# Substitutions in a minibinder against a Wallemia ubiquitin-like domain

The target was a ubiquitin-like domain-containing protein from Wallemia, and the sequence used may be just one domain of it.

Target sequence: MAENSETNANDGKVNLKVAYSQGGSEDEIQFSVKPTTKLGKIFAAFCQRTGQDPATVRFTFNGDRLEADDTVKQHEIEDDDQIQAHVAQIGGQ

The starting design was a minibinder of 88 residues: PLYYIYNAIIAAEVVYDDDGDWIIIFQRRRLRARRASEEERRELRRLKREAREDVRRALRILERLIREGKPEARQYYERFKRILRELA

The target's site centred on the strand running from D27 to V33, with E26 and K34 in the flanking loops. D11, K13 and N15 lay nearby, as did the helix residues K41 and R49. The binder's second strand paired with the target's strand, while its first strand and second helix reached the surrounding residues.

Every structure and binding outcome here was computed, and none was measured. Each round modified the best design so far, called the reference, and was judged against it.

## Round 1: R28G and R29Q

In the binder's second strand, R28 paired its backbone with target E28, while R29 lay against target S25 and formed a salt bridge with target D27.

Taking on R28G and R29Q brought a large predicted loss of binding. No reliable pose emerged, so the new contacts were unknown. Glycine favors strands poorly and glutamine cannot form a salt bridge, so either might have contributed. The starting design remained the reference.

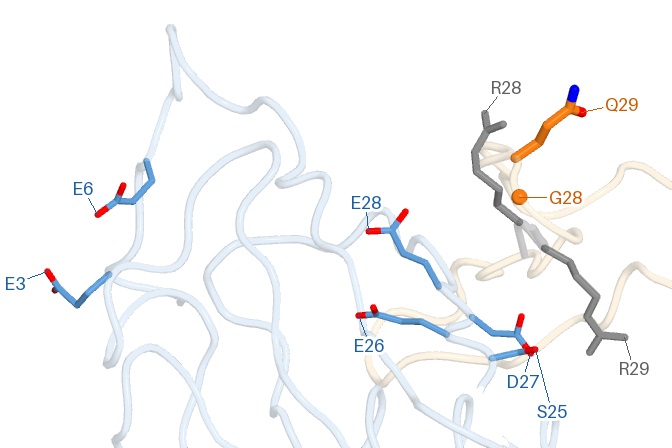
R28G and R29Q near target S25, E26, D27 and E28, with old side chains in gray, new ones in orange and target residues in blue. In every panel, a dashed line is a polar contact in that particular model; a bond that most other predictions lack is treated as absent in the text.

## Round 2: W22F and Q75E

Binder W22, in the second strand, rested against target K13 and made a backbone hydrogen bond to it. Q75, in the second helix, only grazed target residues N8 to D11.

With W22F and Q75E introduced, predicted binding stayed about the same. F22 kept both interactions with K13, suggesting that a smaller ring sufficed, and E75 merely brushed target N10. Neither was retained.

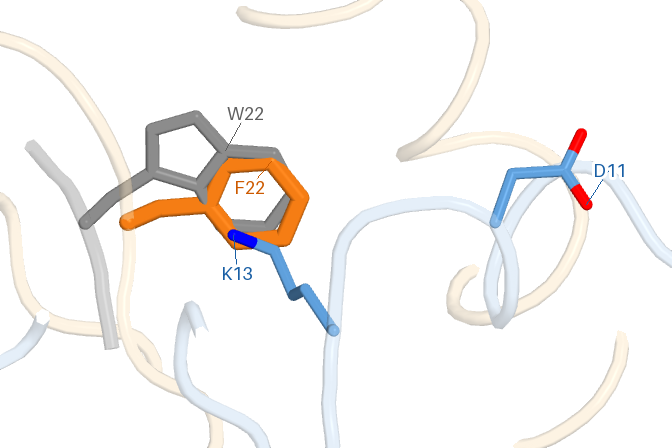
W22F with target D11 and K13.

## Round 3: R28K and R30E

Binder R28 and R30 formed backbone hydrogen bonds with target E28 and E26, respectively.

Judged against the reference, the R28K/R30E variant's predicted hold was looser, and it could not be placed with confidence. A glutamate facing this acidic stretch may have been repelled, though R28K could also have mattered. Both were discarded.

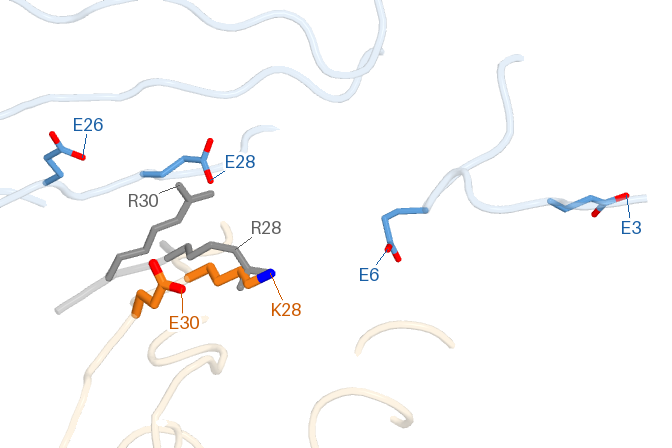
R28K and R30E with target E3, E6, E26 and E28.

## Round 4: D21N, R28Q and R30G

Binder D21, at the start of the second strand, packed against target K34 in a salt bridge. R28 and R30 paired with the target's backbone further along.

For D21N, R28Q and R30G together, predicted binding deteriorated, again without a dependable pose. Each substitution removed a charge complementary to the nearby target surface, a plausible cause that could not be pinned on any one. The reference stood.

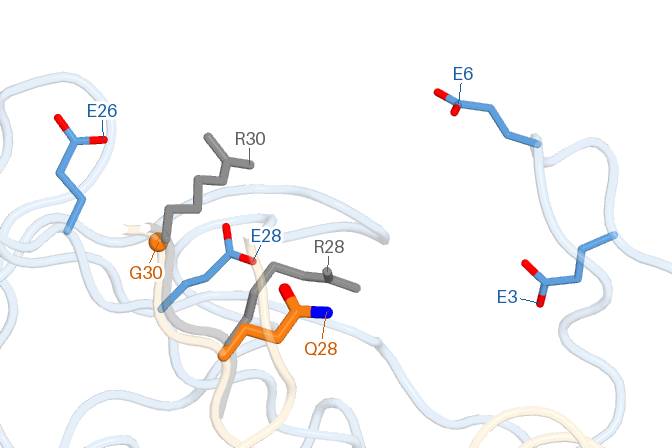
R28Q and R30G with target E3, E6, E26 and E28.

## Round 5: I23D, R29F and R82T

Binder I23 packed against target V33, and R29 was salt-bridged to target D27. R82, in the second helix, had no lasting target contact.

Adopting I23D, R29F and R82T resulted in a predicted loss of binding, with the pose left uncertain. Putting a carboxylate against valine and removing D27's charged partner were both possible causes. The set was dropped.

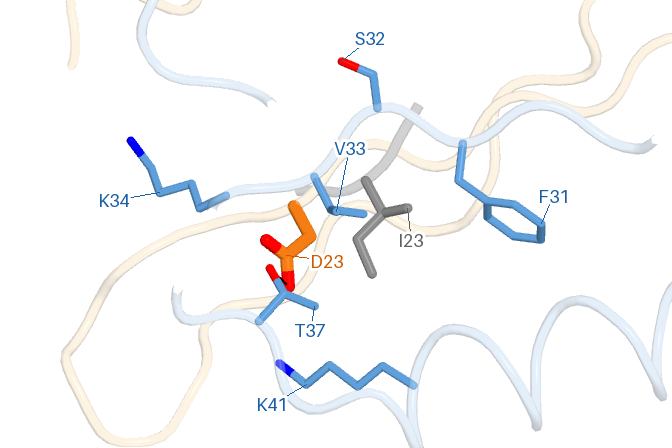
I23D with target F31, S32, V33, K34, T37 and K41.

## Round 6: D54S

Binder D54 sat in the first helix and made no consistent contact with the target.

When D54S was introduced, predicted binding improved. S54 made no consistent contact either, so the interface did not explain the gain. This variant became the reference.

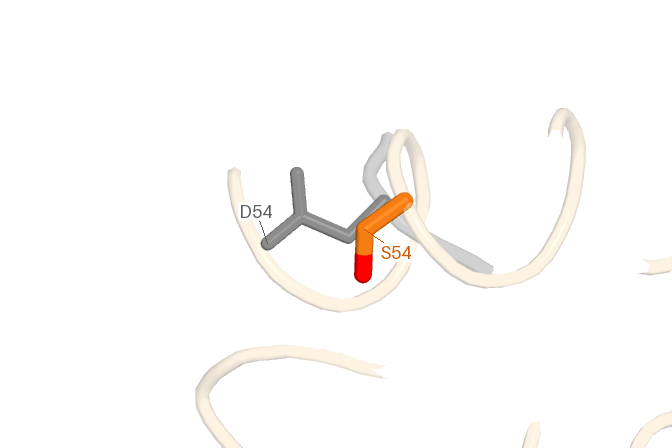
D54S, with no target residue close enough to be drawn.

## Round 7: I24V and F26I

In the binder's second strand, I24 and F26 lay against target S32 and Q30, respectively, each also pairing with its partner's backbone.

The I24V/F26I variant's predicted hold was far firmer than the reference's. V24 kept its contacts, while I26 kept the backbone bond but no longer packed against Q30. Binder R29 gained a hydrogen bond to target S25 and binder R32 paired with the backbone of target G24, although binder D21 lost a salt bridge to target K13.

Compact, beta-branched side chains suit strands and may have let the pairing extend, but neither substitution was tested alone. Both were carried forward.

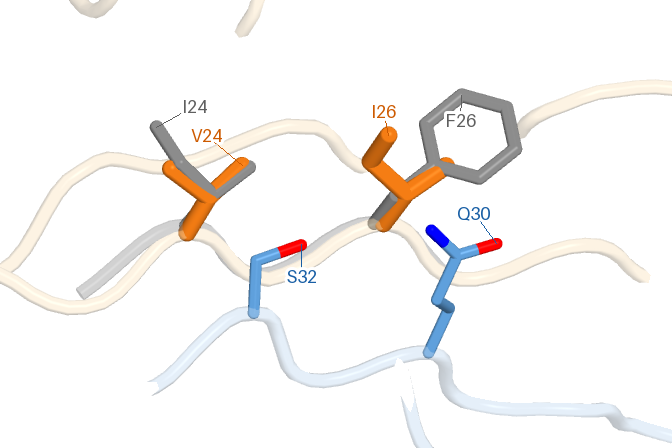
I24V and F26I with target Q30 and S32.

## Round 8: E13D, I23L and R32Y

Binder E13, in the first strand, packed against target R49 and formed a salt bridge with it. I23 touched target V33, and R32 paired with target G24.

With E13D, I23L and R32Y, predicted binding deteriorated. D13 kept the salt bridge but lost the packing, and L23 still touched V33. Y32 added packing against target G24 and E26 and a hydrogen bond to E26. Binder D21 regained its bridge to target K13, while R29 lost its bond to target S25. The shorter reach of aspartate may have contributed, and the added contacts did not compensate. None was kept.

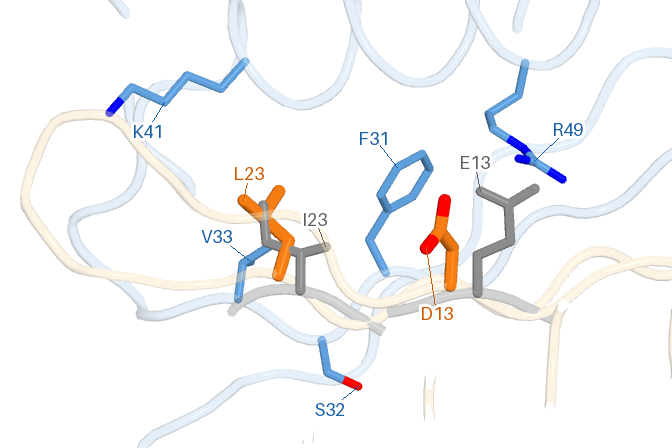
I23L and E13D with target F31, S32, V33, K41 and R49.

## Round 9: R30N

In the reference, binder R30 met target E26 through both backbone pairing and a salt bridge.

Taking on R30N led to a predicted loss of binding. N30 preserved the pairing but not the bridge, and binder R29's bond to target S25 disappeared. This isolated substitution suggested that positive charge mattered at position 30, consistent with the earlier variants carrying glutamate or glycine there. R30 stayed.

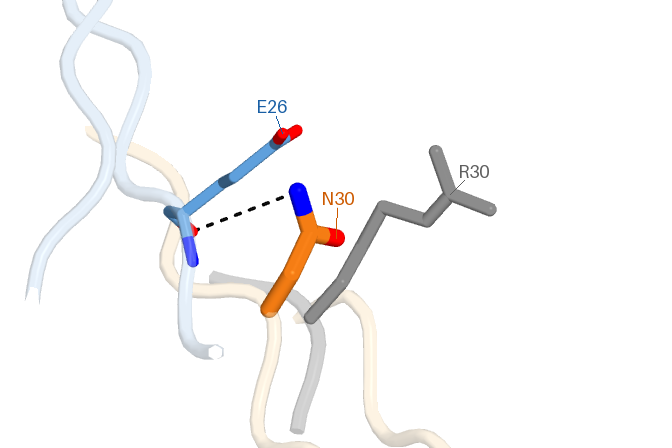
R30N with target E26.

## Round 10: V24P

Binder V24 packed against target S32 and paired with its backbone.

Once V24P was introduced, predicted binding stayed about the same. P24 kept both interactions and also touched target K13, while binder R32's pairing with target G24 was lost. Proline has no amide hydrogen and often disrupts strands, but here the bond presumably ran through its carbonyl. The reference kept valine.

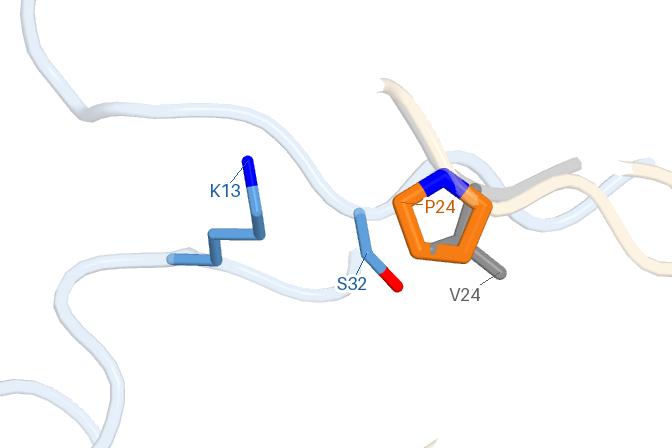
V24P with target K13 and S32.

## Round 11: I5V, W22Y and R79E

Binder I5, in the first strand, had no steady contact with the target. W22 packed and hydrogen-bonded with target K13, and R79, in the second helix, just grazed target Q30.

The predicted hold of the I5V/W22Y/R79E variant was neither firmer nor looser. Y22 reproduced tryptophan's contacts, while V5 and E79 made no lasting ones. Binder D21 recovered its bridge to target K13, and R29 lost its bond to target S25. As in round 2, another aromatic ring seemed adequate at position 22. The reference was unchanged.

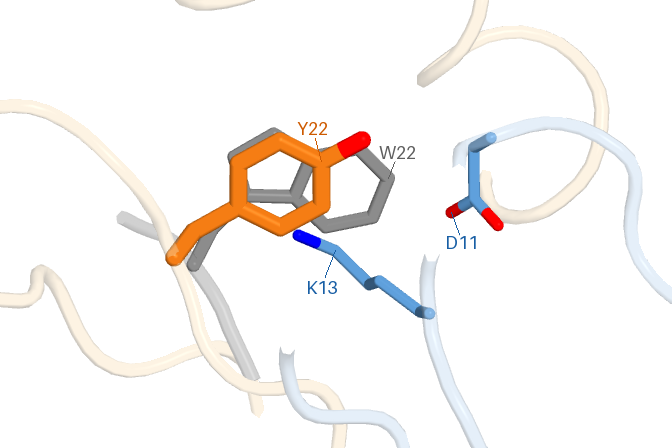
W22Y with target D11 and K13.

## Round 12: I25V and R30S

Binder I25 packed against target F31, and R30 held its backbone bond and salt bridge with target E26.

For I25V with R30S, predicted binding deteriorated. V25 still reached F31, but S30 kept only the backbone bond, and binder R29 again let go of target S25. The resemblance to R30N pointed to the missing salt bridge, although a cost from the smaller valine could not be excluded. Both were set aside.

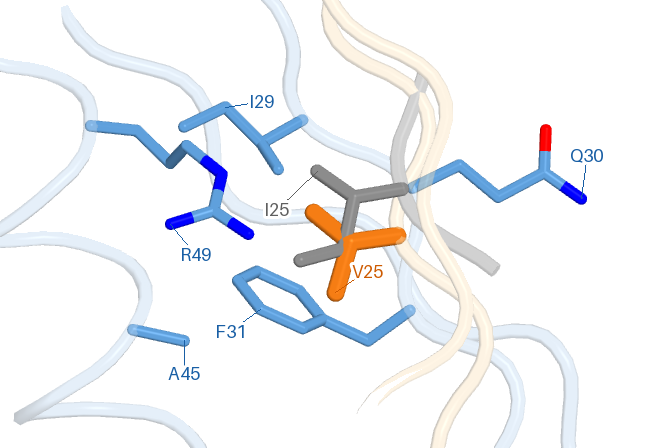
I25V with target I29, Q30, F31, A45 and R49.

## Round 13: Y76F

Binder Y76, in the second helix, leaned against target K13 and S32.

Adopting Y76F produced essentially no change in predicted binding. F76 packed against the same residues, implying that the ring mattered more than the hydroxyl in this design. Tyrosine remained.

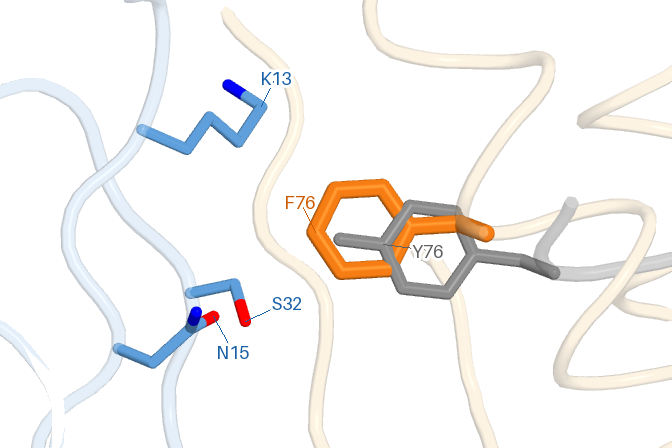
Y76F with target K13, N15 and S32.

## Round 14: E13Y

Binder E13 lay against target R49 and formed a salt bridge with it.

When E13Y was introduced, predicted binding weakened. Y13 still packed against R49, but a hydrogen bond replaced the bridge. Binder R29 and R32 also lost their bonds to target S25 and G24. Together with round 8, this suggested that R49 was best served by glutamate's combination of charge and length. E13 was retained.

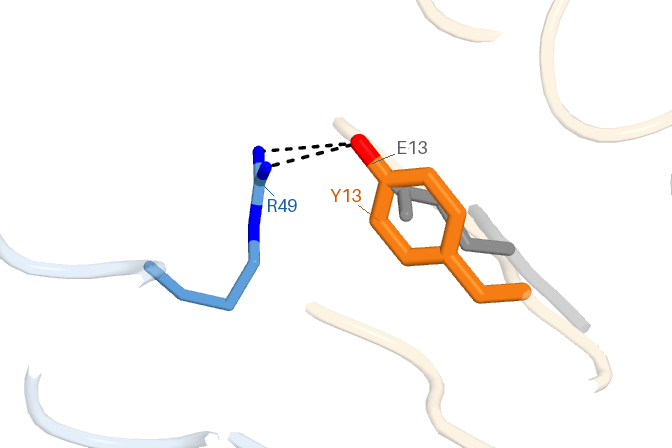
E13Y with target R49.

## Round 15: Y16F, A33L and Q75K

Binder Y16, A33 and Q75 sat in the first strand, second strand and second helix, respectively. None touched the target consistently.

Against the reference, the Y16F/A33L/Q75K variant's predicted hold was firmer. K75 packed against target D11 and formed a salt bridge with it, whereas F16 and L33 made no steady contact. Binder Q27 gained a hydrogen bond to the backbone of target R49. Binder R29 and L31 lost their contacts with target S25, and R32 its pairing with target G24, so these appeared dispensable.

The new bridge, which neither glutamine nor glutamate could offer, was a plausible source of the gain, but Q75K was not isolated. All three entered the reference.

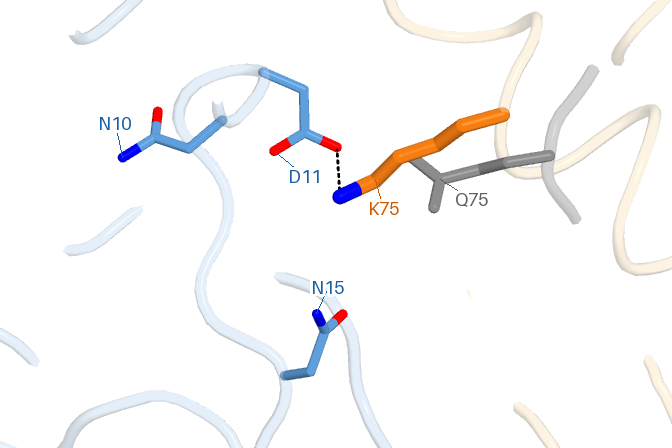
Q75K with target N10, D11 and N15.

## Round 16: I26T and R28K

Binder I26 and R28 paired with the backbones of target Q30 and E28.

With I26T and R28K, predicted binding deteriorated sharply. Both backbone bonds survived, but binder I25 stopped packing against target R49, and binder Q27 traded its bond to R49's backbone for another hydrogen bond to that residue. These shifts hardly explained so large a loss. Threonine's polarity or the loss of arginine's guanidinium group could have been responsible. Neither substitution was kept.

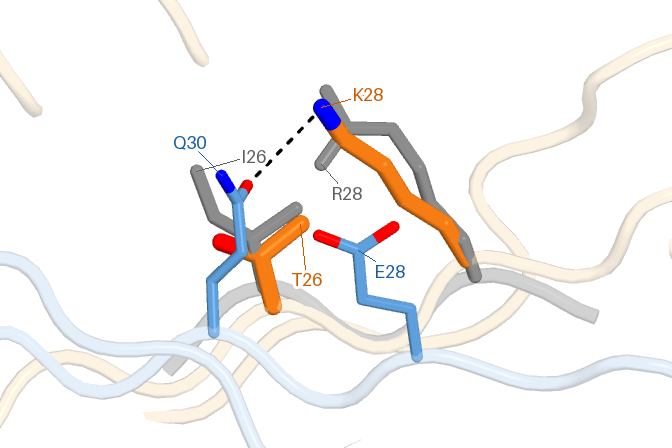
R28K and I26T with target E28 and Q30.

## Round 17: D19E and E72T

Binder D19, in a loop, formed a salt bridge with target K41. E72, in the second helix, packed against target D11.

Taking on D19E and E72T left predicted binding about the same. E19 kept the bridge, T72 only brushed target D11 and K13, and binder Q27 gained a hydrogen bond to target R49. Either acid seemed to suit K41, and the packing at position 72 appeared to matter little. The reference stood.

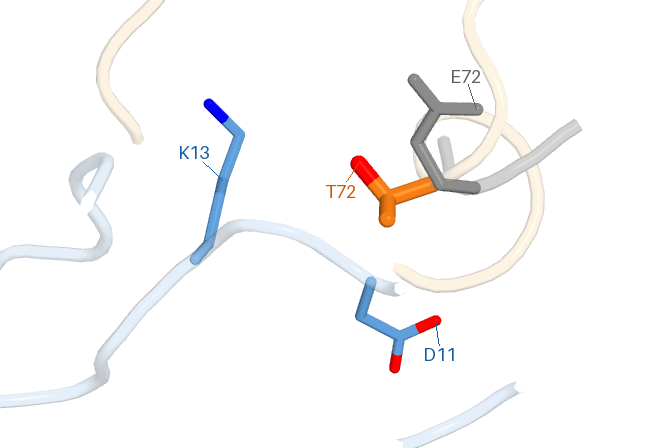
D19E's companion substitution, E72T, with target D11 and K13.

## The best design

The best design came from round 15 and carried Y16F, I24V, F26I, A33L, D54S and Q75K. Its interface was modelled with confidence, and its predicted binding was far better than the starting design's.

Its sequence: PLYYIYNAIIAAEVVFDDDGDWIVIIQRRRLRLRRASEEERRELRRLKREARESVRRALRILERLIREGKPEARKYYERFKRILRELA

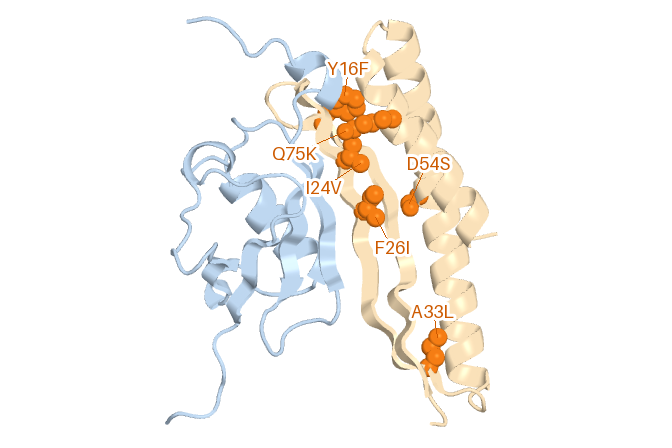
The whole final complex, with the target in pale blue, the binder in pale orange and side chains that differ from the start as orange spheres.

## What this target wants

The predictions favored a strand pairing binder positions 24, 26, 28 and 30 with target S32, Q30, E28 and E26. Valine at 24 with isoleucine at 26 gave the largest predicted gain. Binder I23 and I25 supplied hydrophobic packing against target V33 and F31, and Q27 hydrogen-bonded to target D27 and R49. Aromatic rings at binder positions 22 and 76 lay against target K13, with little preference among those tried.

Around this core, the predictions favored complementary charges. Binder R29, R30 and K75 met target D27, E26 and D11, while binder E13 met target R49, D17 and D19 met K41, and D21 met K34.

The clearest changes to avoid were removing the charge at binder position 13 or 30, since each lowered predicted binding on its own. Every variant that replaced binder I23, R28 or R29 also fared worse, as did the one with threonine at 26, but always alongside other substitutions, so those cautions were less certain.